Side-chain requirements for a nanobody against a DUF2442 domain-containing protein

A surface that carries both acids and bases poses an awkward chemical problem, because a charge that complements one patch may repel the next, and any charged group buried without a partner pays for the water it loses. The site considered here, on a DUF2442 domain-containing protein from Verrucomicrobiota, mixes such groups with tyrosines and leucines. No binding was measured; all structures and effects described are the output of a structure prediction model.

The target sequence, possibly one domain of the protein, is MQTPPIVTEVVVNEELLGFHLEDGRFISVPIAFYPTLALATPEQRKRFEISGSSVYWPELDADIGVEGLLAGAREHHHYARKAVERAVRLGRLPETALEKAGGSPLRTA

The starting nanobody sequence is QVQLVESGGGLVQAGGSLRLSCAASGFTFDITSMAWYRQAPGKEREWVAAIREISGETKYADSVKGRFTISRDNAKNTVYLQMNSLKPEDTAVYYCYVLSDDSYWGQGTQVTVSA

Co-folded model of the target and the binder:
């Protein structure tokens, strides 16, 4: 019956996303669980706001909580797909990445 | 093409309130995250608040938590920023921003808070 622990520090790099928690734990997941972060620049990954038991990246609109990390959750498919679409548009991924992401681009008016 | 038009700025005394509006067009509004940024003279633009697509969850910078409220009206394609308990340090040009790949900005609306 404990509330989610408070995040005290974020570690984020090309390989992992990790939260240091106020209860002394460090929890991490592969960065690939969150394509929005995985496909962002190192500078974009560093611009976040800690809010209690969650961390928000305003520039990326990524919102990741302690409960999700503990559960091994992956990024919601909607946001993950948008991240892939952006990466394809920026030339960081081939267009075939959109086919594997399970959808077509939603770019018409 | 994305178009964002902010309004509602003005001069107000400290402790007062203002409501900013941002009329949006050129994208699928109800499934797109929206944000407010502000820029004081001589400073870089800073994030103020966001309302996320899908969940509708709101996020706020520490400096405005408890005082500002972001909301949206999908029928009017409009995002709002209700600003209460205004302080002189809130003085800035406020910009509406689409959280998308192309980083669309409005033209801004001036908010000036006098002591």
């Amino acid at each position: 019956m404990q509330t989610p622990p408070i995040v005290t520090e974020v570690v984020v790099n090309e390989e992992l996303l990790g939260f240091h928690l106020e209860d002394g734990r460090f929890i991490s997941v592969p960065i690939a669980f969150y394509p929005t972060l995985a496909l962002a620049t190192p500078e974009q990954r560093k611009r976040f706001e800690i809010s209690g038991s969650s961390v928000y990246w305003p520039e990326l609109d990524a919102d990741i909580g302690v409960e999700g990390l503990l559960a091994g959750a992956r990024e919601h498919h909607h946001y993950a797909r948008k991240a892939v679409e952006r990466a394809v548009r920026l030339g960081r991924l081939p267009e075939t990445a959109l086919e594997k992401a399970g959808g077509s681009p939603l770019r018409t008016a | 093409q994305v178009q964002l038009v902010e309004s509602g700025g003005g001069l107000v005394q400290a402790g007062g309130s203002l409501r900013l509006s941002c009329a949006a067009s050129g994208f699928t509004f109800d499934i797109t995250s929206m944000a407010w940024y502000r820029q004081a003279p001589g400073k870089e633009r800073e994030w103020v608040a966001a309302i996320r697509e899908i969940s509708g969850e709101t996020k706020y910078a520490d400096s405005v938590k408890g005082r500002f409220t972001i909301s949206r009206d999908n029928a009017k394609n409009t995002v709002y920023l209700q600003m209460n308990s205004l302080k002189p340090e809130d003085t800035a040009v406020y910009y509406c921003y689409v959280l998308s790949d192309d980083s669309y900005w409005g033209q801004g609306t001036q908010v000036t808070v006098s002591a």

Residues are numbered sequentially along each chain, without an antibody numbering scheme. At the outset, the binder's CDR2 meets the target's strand residues Tyr56, Asp61 and Asp63 and its helical His78, Tyr79 and Lys82. Framework Trp47 lies over target Glu49, Tyr56 and Pro58, while CDR3 reaches target Arg86 and Arg89. Each candidate is made from, and compared with, the best design so far, called the template.

The Ala50Ile variant of the binder is predicted to lose much of its affinity. Ala50, in CDR2, rests against target Tyr56, and with isoleucine there the model cannot place the binder reliably. A branched side chain probably needs more room than the ring allows, and alanine stays.

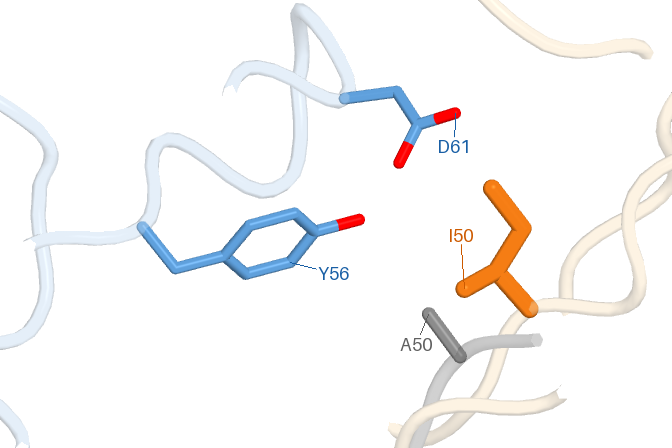
Ala50Ile is shown near target Tyr56 and Asp61, with the old side chain gray, the new one orange and target residues blue, as in all close-ups. Here and below, any dashes link polar atoms that lie close in one sampled model; the description keeps to bonds found in a majority of the models.

The Ser103His change is predicted to help binding. Ser103, in CDR3, has no lasting contact with the target, whereas the longer histidine hydrogen-bonds to target Gln44. Elsewhere, binder Phe29 comes to rest against target Arg89 and binder Tyr97 against target Glu59, so the added reach may settle the wider interface. This candidate becomes the template.

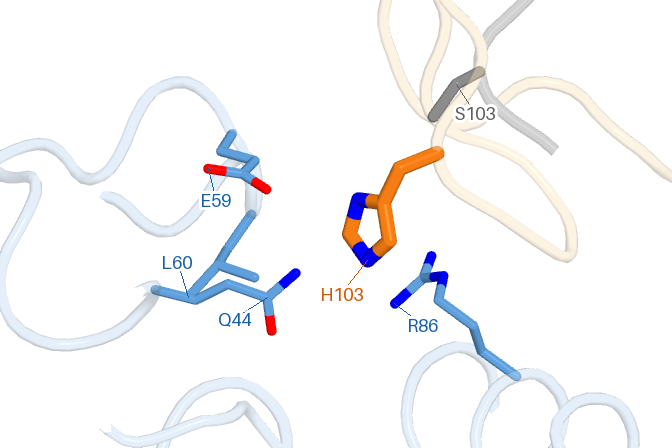
Ser103His is shown with target Gln44, Glu59, Leu60 and Arg86.

Per the model, Phe29Tyr, Ile54Leu, Leu99Tyr and Asp101Lys together probably impair recognition of the target severely. In the template, Phe29 of CDR1 and Asp101 of CDR3 lie against target Arg89, Ile54 of CDR2 grazes target His78 and Tyr79, and Leu99 of CDR3 meets target Leu60 and Arg86. The variant has no dependable bound arrangement. Lysine beside arginine is a plausible liability, but no single change can be blamed, and none is kept.

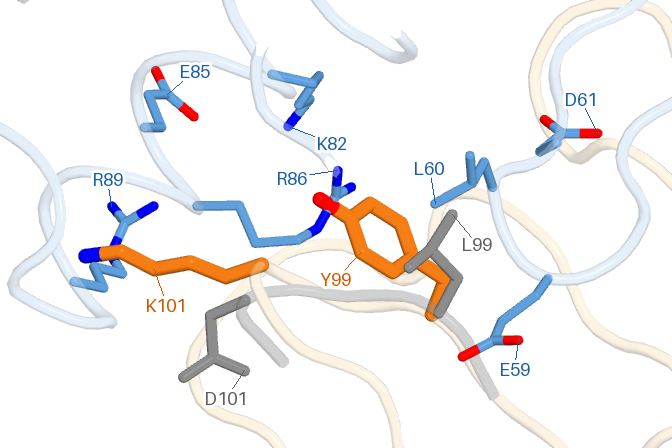
Leu99Tyr and Asp101Lys are laid onto the template's pose, near target Leu60, Arg86 and Arg89.

The Arg52Lys variant is expected to bind the target far worse. Arg52, in CDR2, forms a salt bridge with target Asp61, hydrogen-bonds to its backbone and leans on target Tyr79. Lysine retains the salt bridge but loses the backbone bond and the tyrosine contact. This template appears to rely on the broad guanidinium group for more than its charge, and arginine stays.

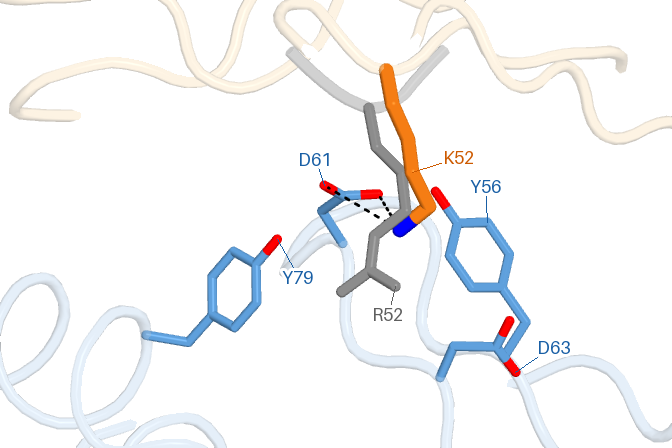
Arg52Lys is shown with target Asp61, Asp63 and Tyr79.

The Asp30Glu variant, modelled in complex with the target, is seemingly a much weaker binder. Asp30, in CDR1, pairs with target Lys82, but glutamate finds no stable partner. The binder shifts, separating its Phe29 from target Arg89 and its His103 from target Gln44. The extra methylene seems poorly accommodated in this setting, and the change is dropped.

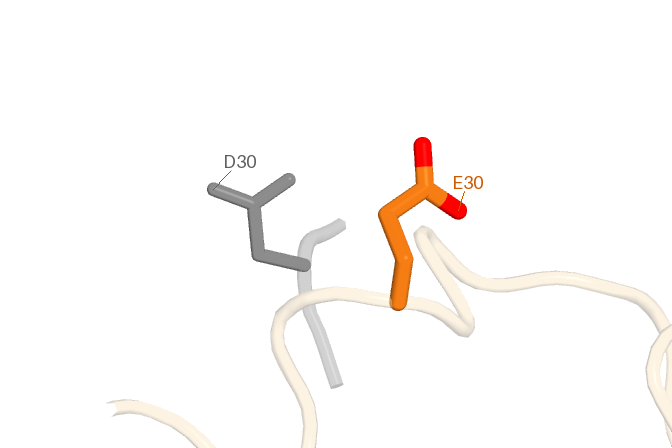
Asp30Glu is shown with the old binder laid onto the new pose, where no target residue is close enough to be drawn.

Against the template, the Arg52Asn variant loses heavily on predicted affinity. The binder gives up arginine's contacts with target Asp61 and Tyr79, and no credible complex emerges. Short, neutral asparagine cannot form the salt bridge and probably cannot span the gap either.

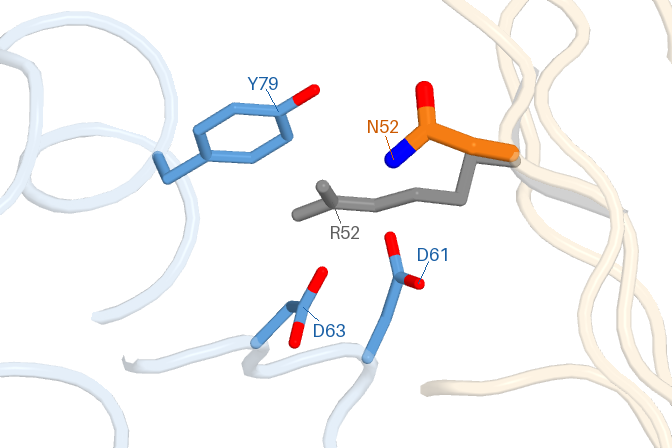
Arg52Asn is laid onto the template's pose, near target Asp61, Asp63 and Tyr79.

The Asp101Arg variant is computed to lose affinity sharply. Aspartate at this CDR3 position sits against target Arg89, and with arginine in its place the binder's position becomes uncertain. Repulsion from the target's basic helix is the likely cause, and aspartate is retained.

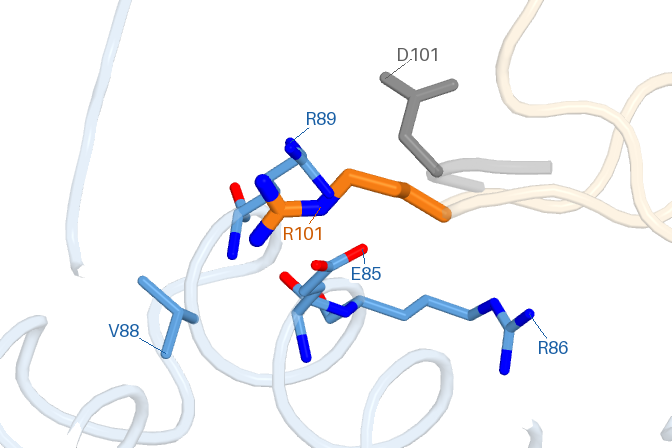
Asp101Arg is laid onto the template's pose, near target Glu85, Arg86 and Arg89.

The combined Asp30Glu, Arg52Lys, Asp101Glu and Asp102Glu changes are predicted to hurt binding badly. Every charge is preserved, yet the model finds no convincing complex. The altered binder residues had met target Lys82, Asp61 and Arg89, with Asp102 of CDR3 just brushing target Arg86 and Leu90. The first two changes are each unfavorable alone on this template, so little can be inferred about the CDR3 glutamates. The set is discarded.

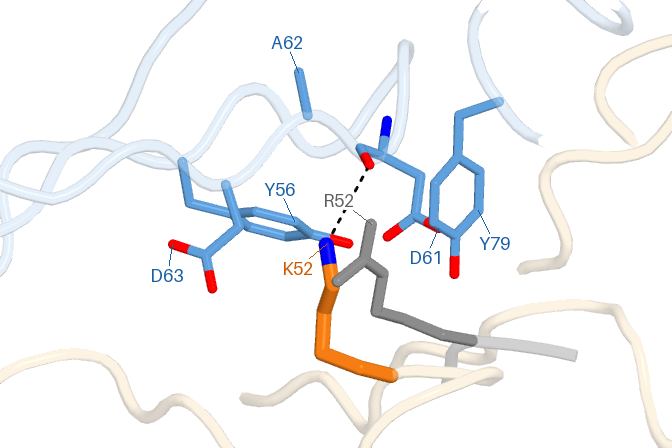
Arg52Lys is shown with target Tyr56, Asp61, Asp63 and Tyr79.

Per the model, Tyr97Asn probably impairs recognition of the target greatly. Tyr97, at the base of CDR3, lies along target Glu59 and hydrogen-bonds to its backbone. The variant cannot be positioned with confidence. Asparagine can also donate a hydrogen bond, but presumably lacks the reach and flat surface needed here, so tyrosine stays.

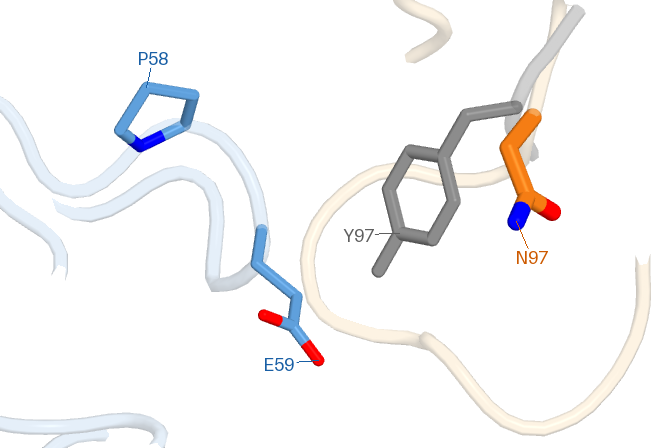
Tyr97Asn is laid onto the template's pose, near target Pro58 and Glu59.

The variant carrying Phe29Asp, Thr32Ile, Arg52Lys and Glu53Pro is predicted to bind the target far worse. In the template, Phe29 touches target Arg89, Thr32 of CDR1 and Arg52 touch target Asp61, and Glu53 of CDR2 has no persistent partner. No reliable complex results. Removing a ring or constraining CDR2 with proline could contribute, but Arg52Lys already carries a large penalty on this template, and the set is not adopted.

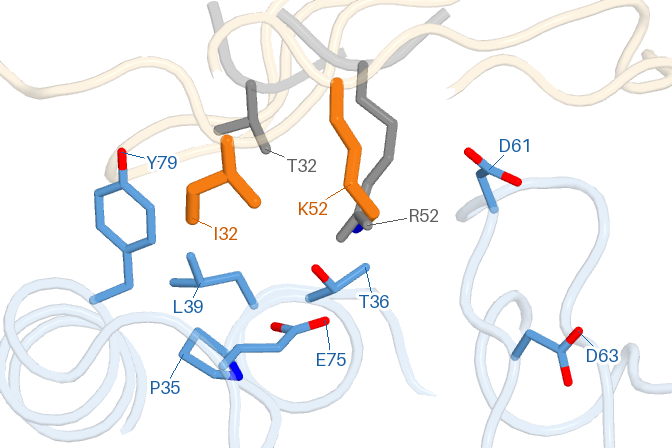
Arg52Lys and Thr32Ile are shown with target Asp61, Asp63 and Tyr79.

The Phe29Asp, Ala50Leu, Arg52Asn and Ile54Val variant, modelled with the target, is seemingly a far weaker binder. The original residues meet target Arg89, Tyr56, Asp61 and, lightly, His78 and Tyr79, whereas the variant settles nowhere clearly. Leucine may crowd Tyr56, although Arg52Asn alone could account for the result. The template is unchanged.

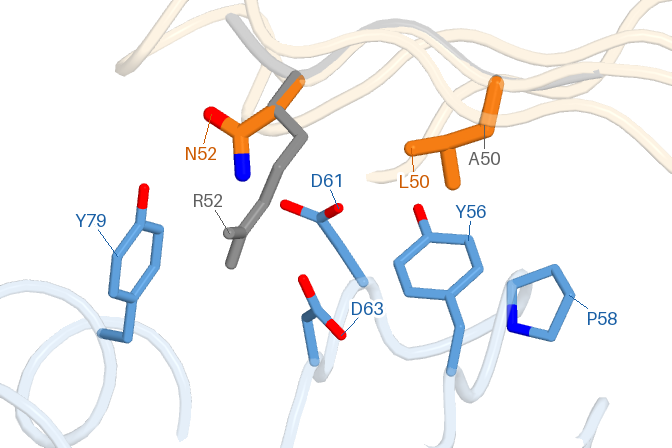
Arg52Asn and Ala50Leu are laid onto the template's pose, near target Tyr56, Asp61 and Tyr79.

Against the template, the Asp102Trp variant loses by a wide margin on computed affinity. Asp102 only skims target Arg86 and Leu90, yet tryptophan leaves the binding mode unresolved. Such slight contacts do not explain the loss; the indole may disturb CDR3, or the acid may matter near the target's arginines. Aspartate stays.

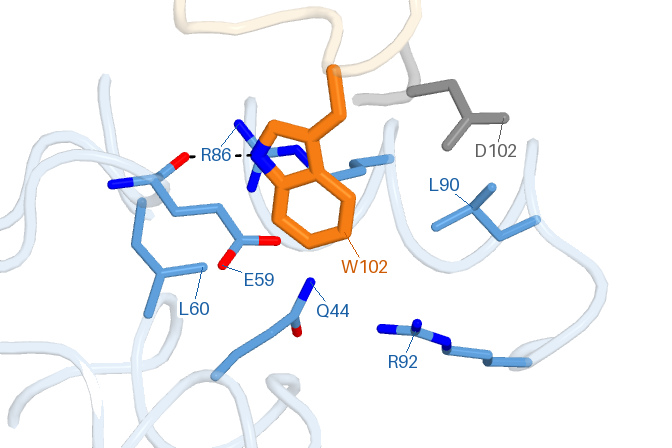
Asp102Trp is shown with target Arg86, Leu90 and Arg92.

The His103Tyr variant is predicted to gain affinity. Histidine's hydrogen bond to target Gln44 gives way to broad contact between tyrosine and target Gln44, Leu60, Arg86 and Leu90. Covering the leucines and the arginine side chain with a larger ring appears to be worth more than that bond. This candidate becomes the template.

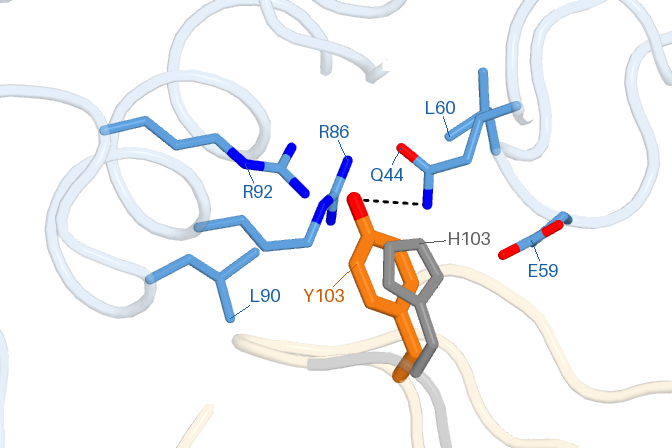
His103Tyr is shown with target Gln44, Leu60, Arg86 and Leu90.

Together, the Asp30Glu, Thr32Ile, Arg52Lys and Ile54Arg changes are predicted to help binding. Glu30 keeps the salt bridge to target Lys82, lies along that residue and adds a hydrogen bond to target His78. Ile32 retains threonine's contact with target Tyr79 while exchanging Asp61 for Lys82. Lys52 keeps a salt bridge to target Asp61 but gives up the backbone bond and the bridge to Asp63 that arginine makes in this template. Arg54, like isoleucine, rests against target His78 and Tyr79, and also hydrogen-bonds to the histidine.

Asp30Glu and Arg52Lys are each strongly unfavorable in the His103 background, so their effects appear to depend on the rest of the binder. New contacts along the target helix, or the presence of Tyr103, may compensate. No change can be credited individually, and all four pass into the template.

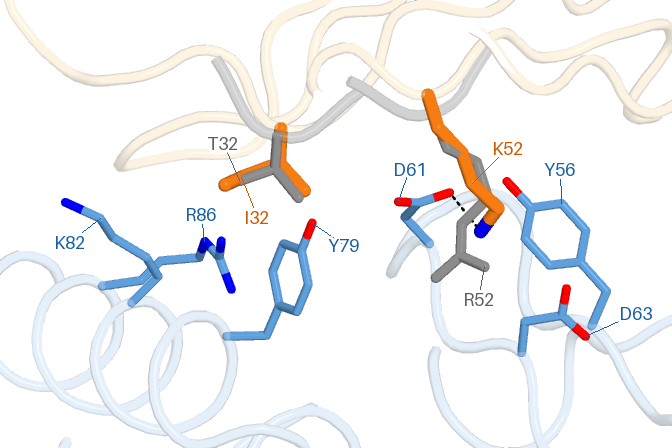
Arg52Lys and Thr32Ile are shown with target Asp61, Asp63, Tyr79 and Lys82.

Per the model, Tyr103Lys probably impairs recognition of the target severely. The ring that covered target Gln44, Leu60, Arg86 and Leu90 is removed, and no trustworthy complex remains. A flexible cation presumably covers the leucines poorly and is repelled by Arg86. Tyrosine is kept.

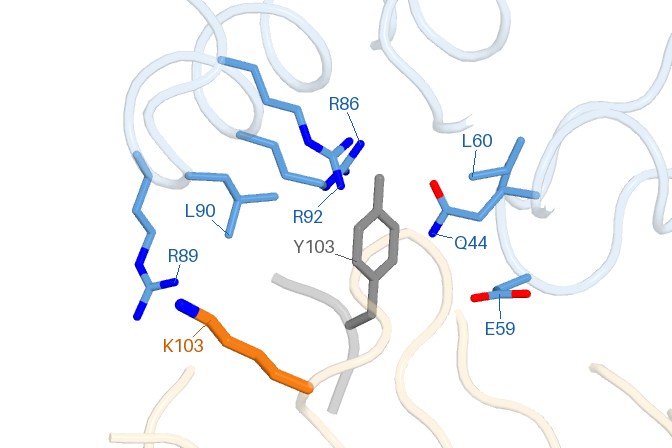
Tyr103Lys is laid onto the template's pose, near target Gln44, Leu60, Arg86 and Leu90.

The variant with Arg54Gly, Tyr97Gln, Leu99Pro and Asp101Ser is expected to bind the target much worse. These changes remove the binder side chains that hydrogen-bond to target His78 and the Glu59 backbone, cover target Leu60 and Arg86, and form a salt bridge with target Arg89. The model offers no firm placement. The losses cannot be separated, and proline may also distort CDR3, so the set teaches little about any one position and is dropped.

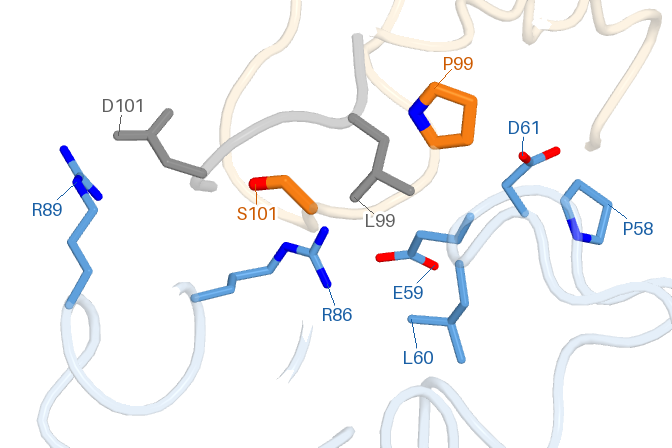
Leu99Pro and Asp101Ser are laid onto the template's pose, near target Leu60, Arg86 and Arg89.

The Lys52Met variant, modelled with the target, is seemingly a weaker binder. Lysine's salt bridge to target Asp61 disappears, and methionine makes only glancing contact with target Tyr56 and Asp61. Since the side chains are similar in length, the loss points to the positive charge, and lysine stays.

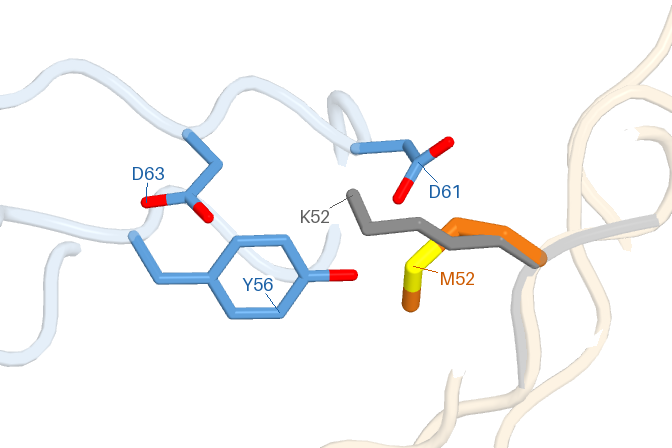
Lys52Met is shown with target Tyr56, Asp61 and Asp63.

Against the template, the Tyr104Phe variant roughly ties on predicted affinity. Tyr104, at the end of CDR3, only brushes target Arg89, and phenylalanine has no regular contact. The hydroxyl appears to contribute little, and the template is retained.

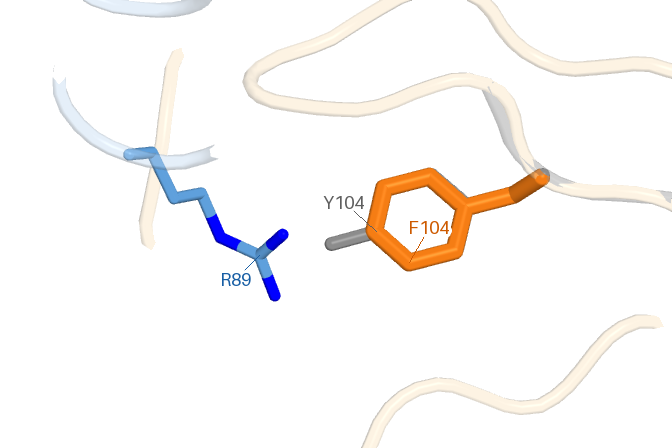
Tyr104Phe is shown with target Arg89.

The best design overall therefore differs from the start by Asp30Glu, Thr32Ile, Arg52Lys, Ile54Arg and Ser103Tyr. It is predicted to bind far better, with a confidently modelled interface.

Its sequence is QVQLVESGGGLVQAGGSLRLSCAASGFTFEIISMAWYRQAPGKEREWVAAIKERSGETKYADSVKGRFTISRDNAKNTVYLQMNSLKPEDTAVYYCYVLSDDYYWGQGTQVTVSA

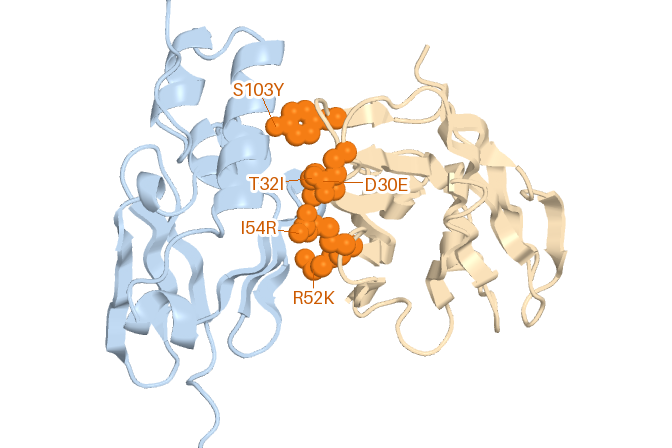
The whole final complex is shown with the target pale blue, the binder pale orange and the side chains that differ from the start as orange spheres.

The predictions favor a binder that answers each patch of this target separately. In CDR3, they favor an aromatic residue at position 103, tyrosine above histidine, over target Gln44, Leu60, Arg86 and Leu90. They also favor keeping Tyr97 against target Glu59 and an acid at 101 beside target Arg89. Leu99 adds nonpolar contact, although it is never varied alone. In CDR2, position 50 is best left small against target Tyr56, and position 52 needs a long cation for target Asp61. Lysine serves there only in the design that also carries Glu30, Ile32, Arg54 and Tyr103, where the first three engage target His78, Tyr79 and Lys82. Binder Trp47 against target Tyr56 and Lys59 against target Asp63 persist but are untested.

The predictions disfavor bulk at 50, tryptophan at 102, neutral residues at 52, a short amide at 97, and positive charge at 101 or 103, facing the target's arginines. They also caution against assuming that a change is safe because it preserves charge, since at 30 and 52 the outcome depends on the surrounding design.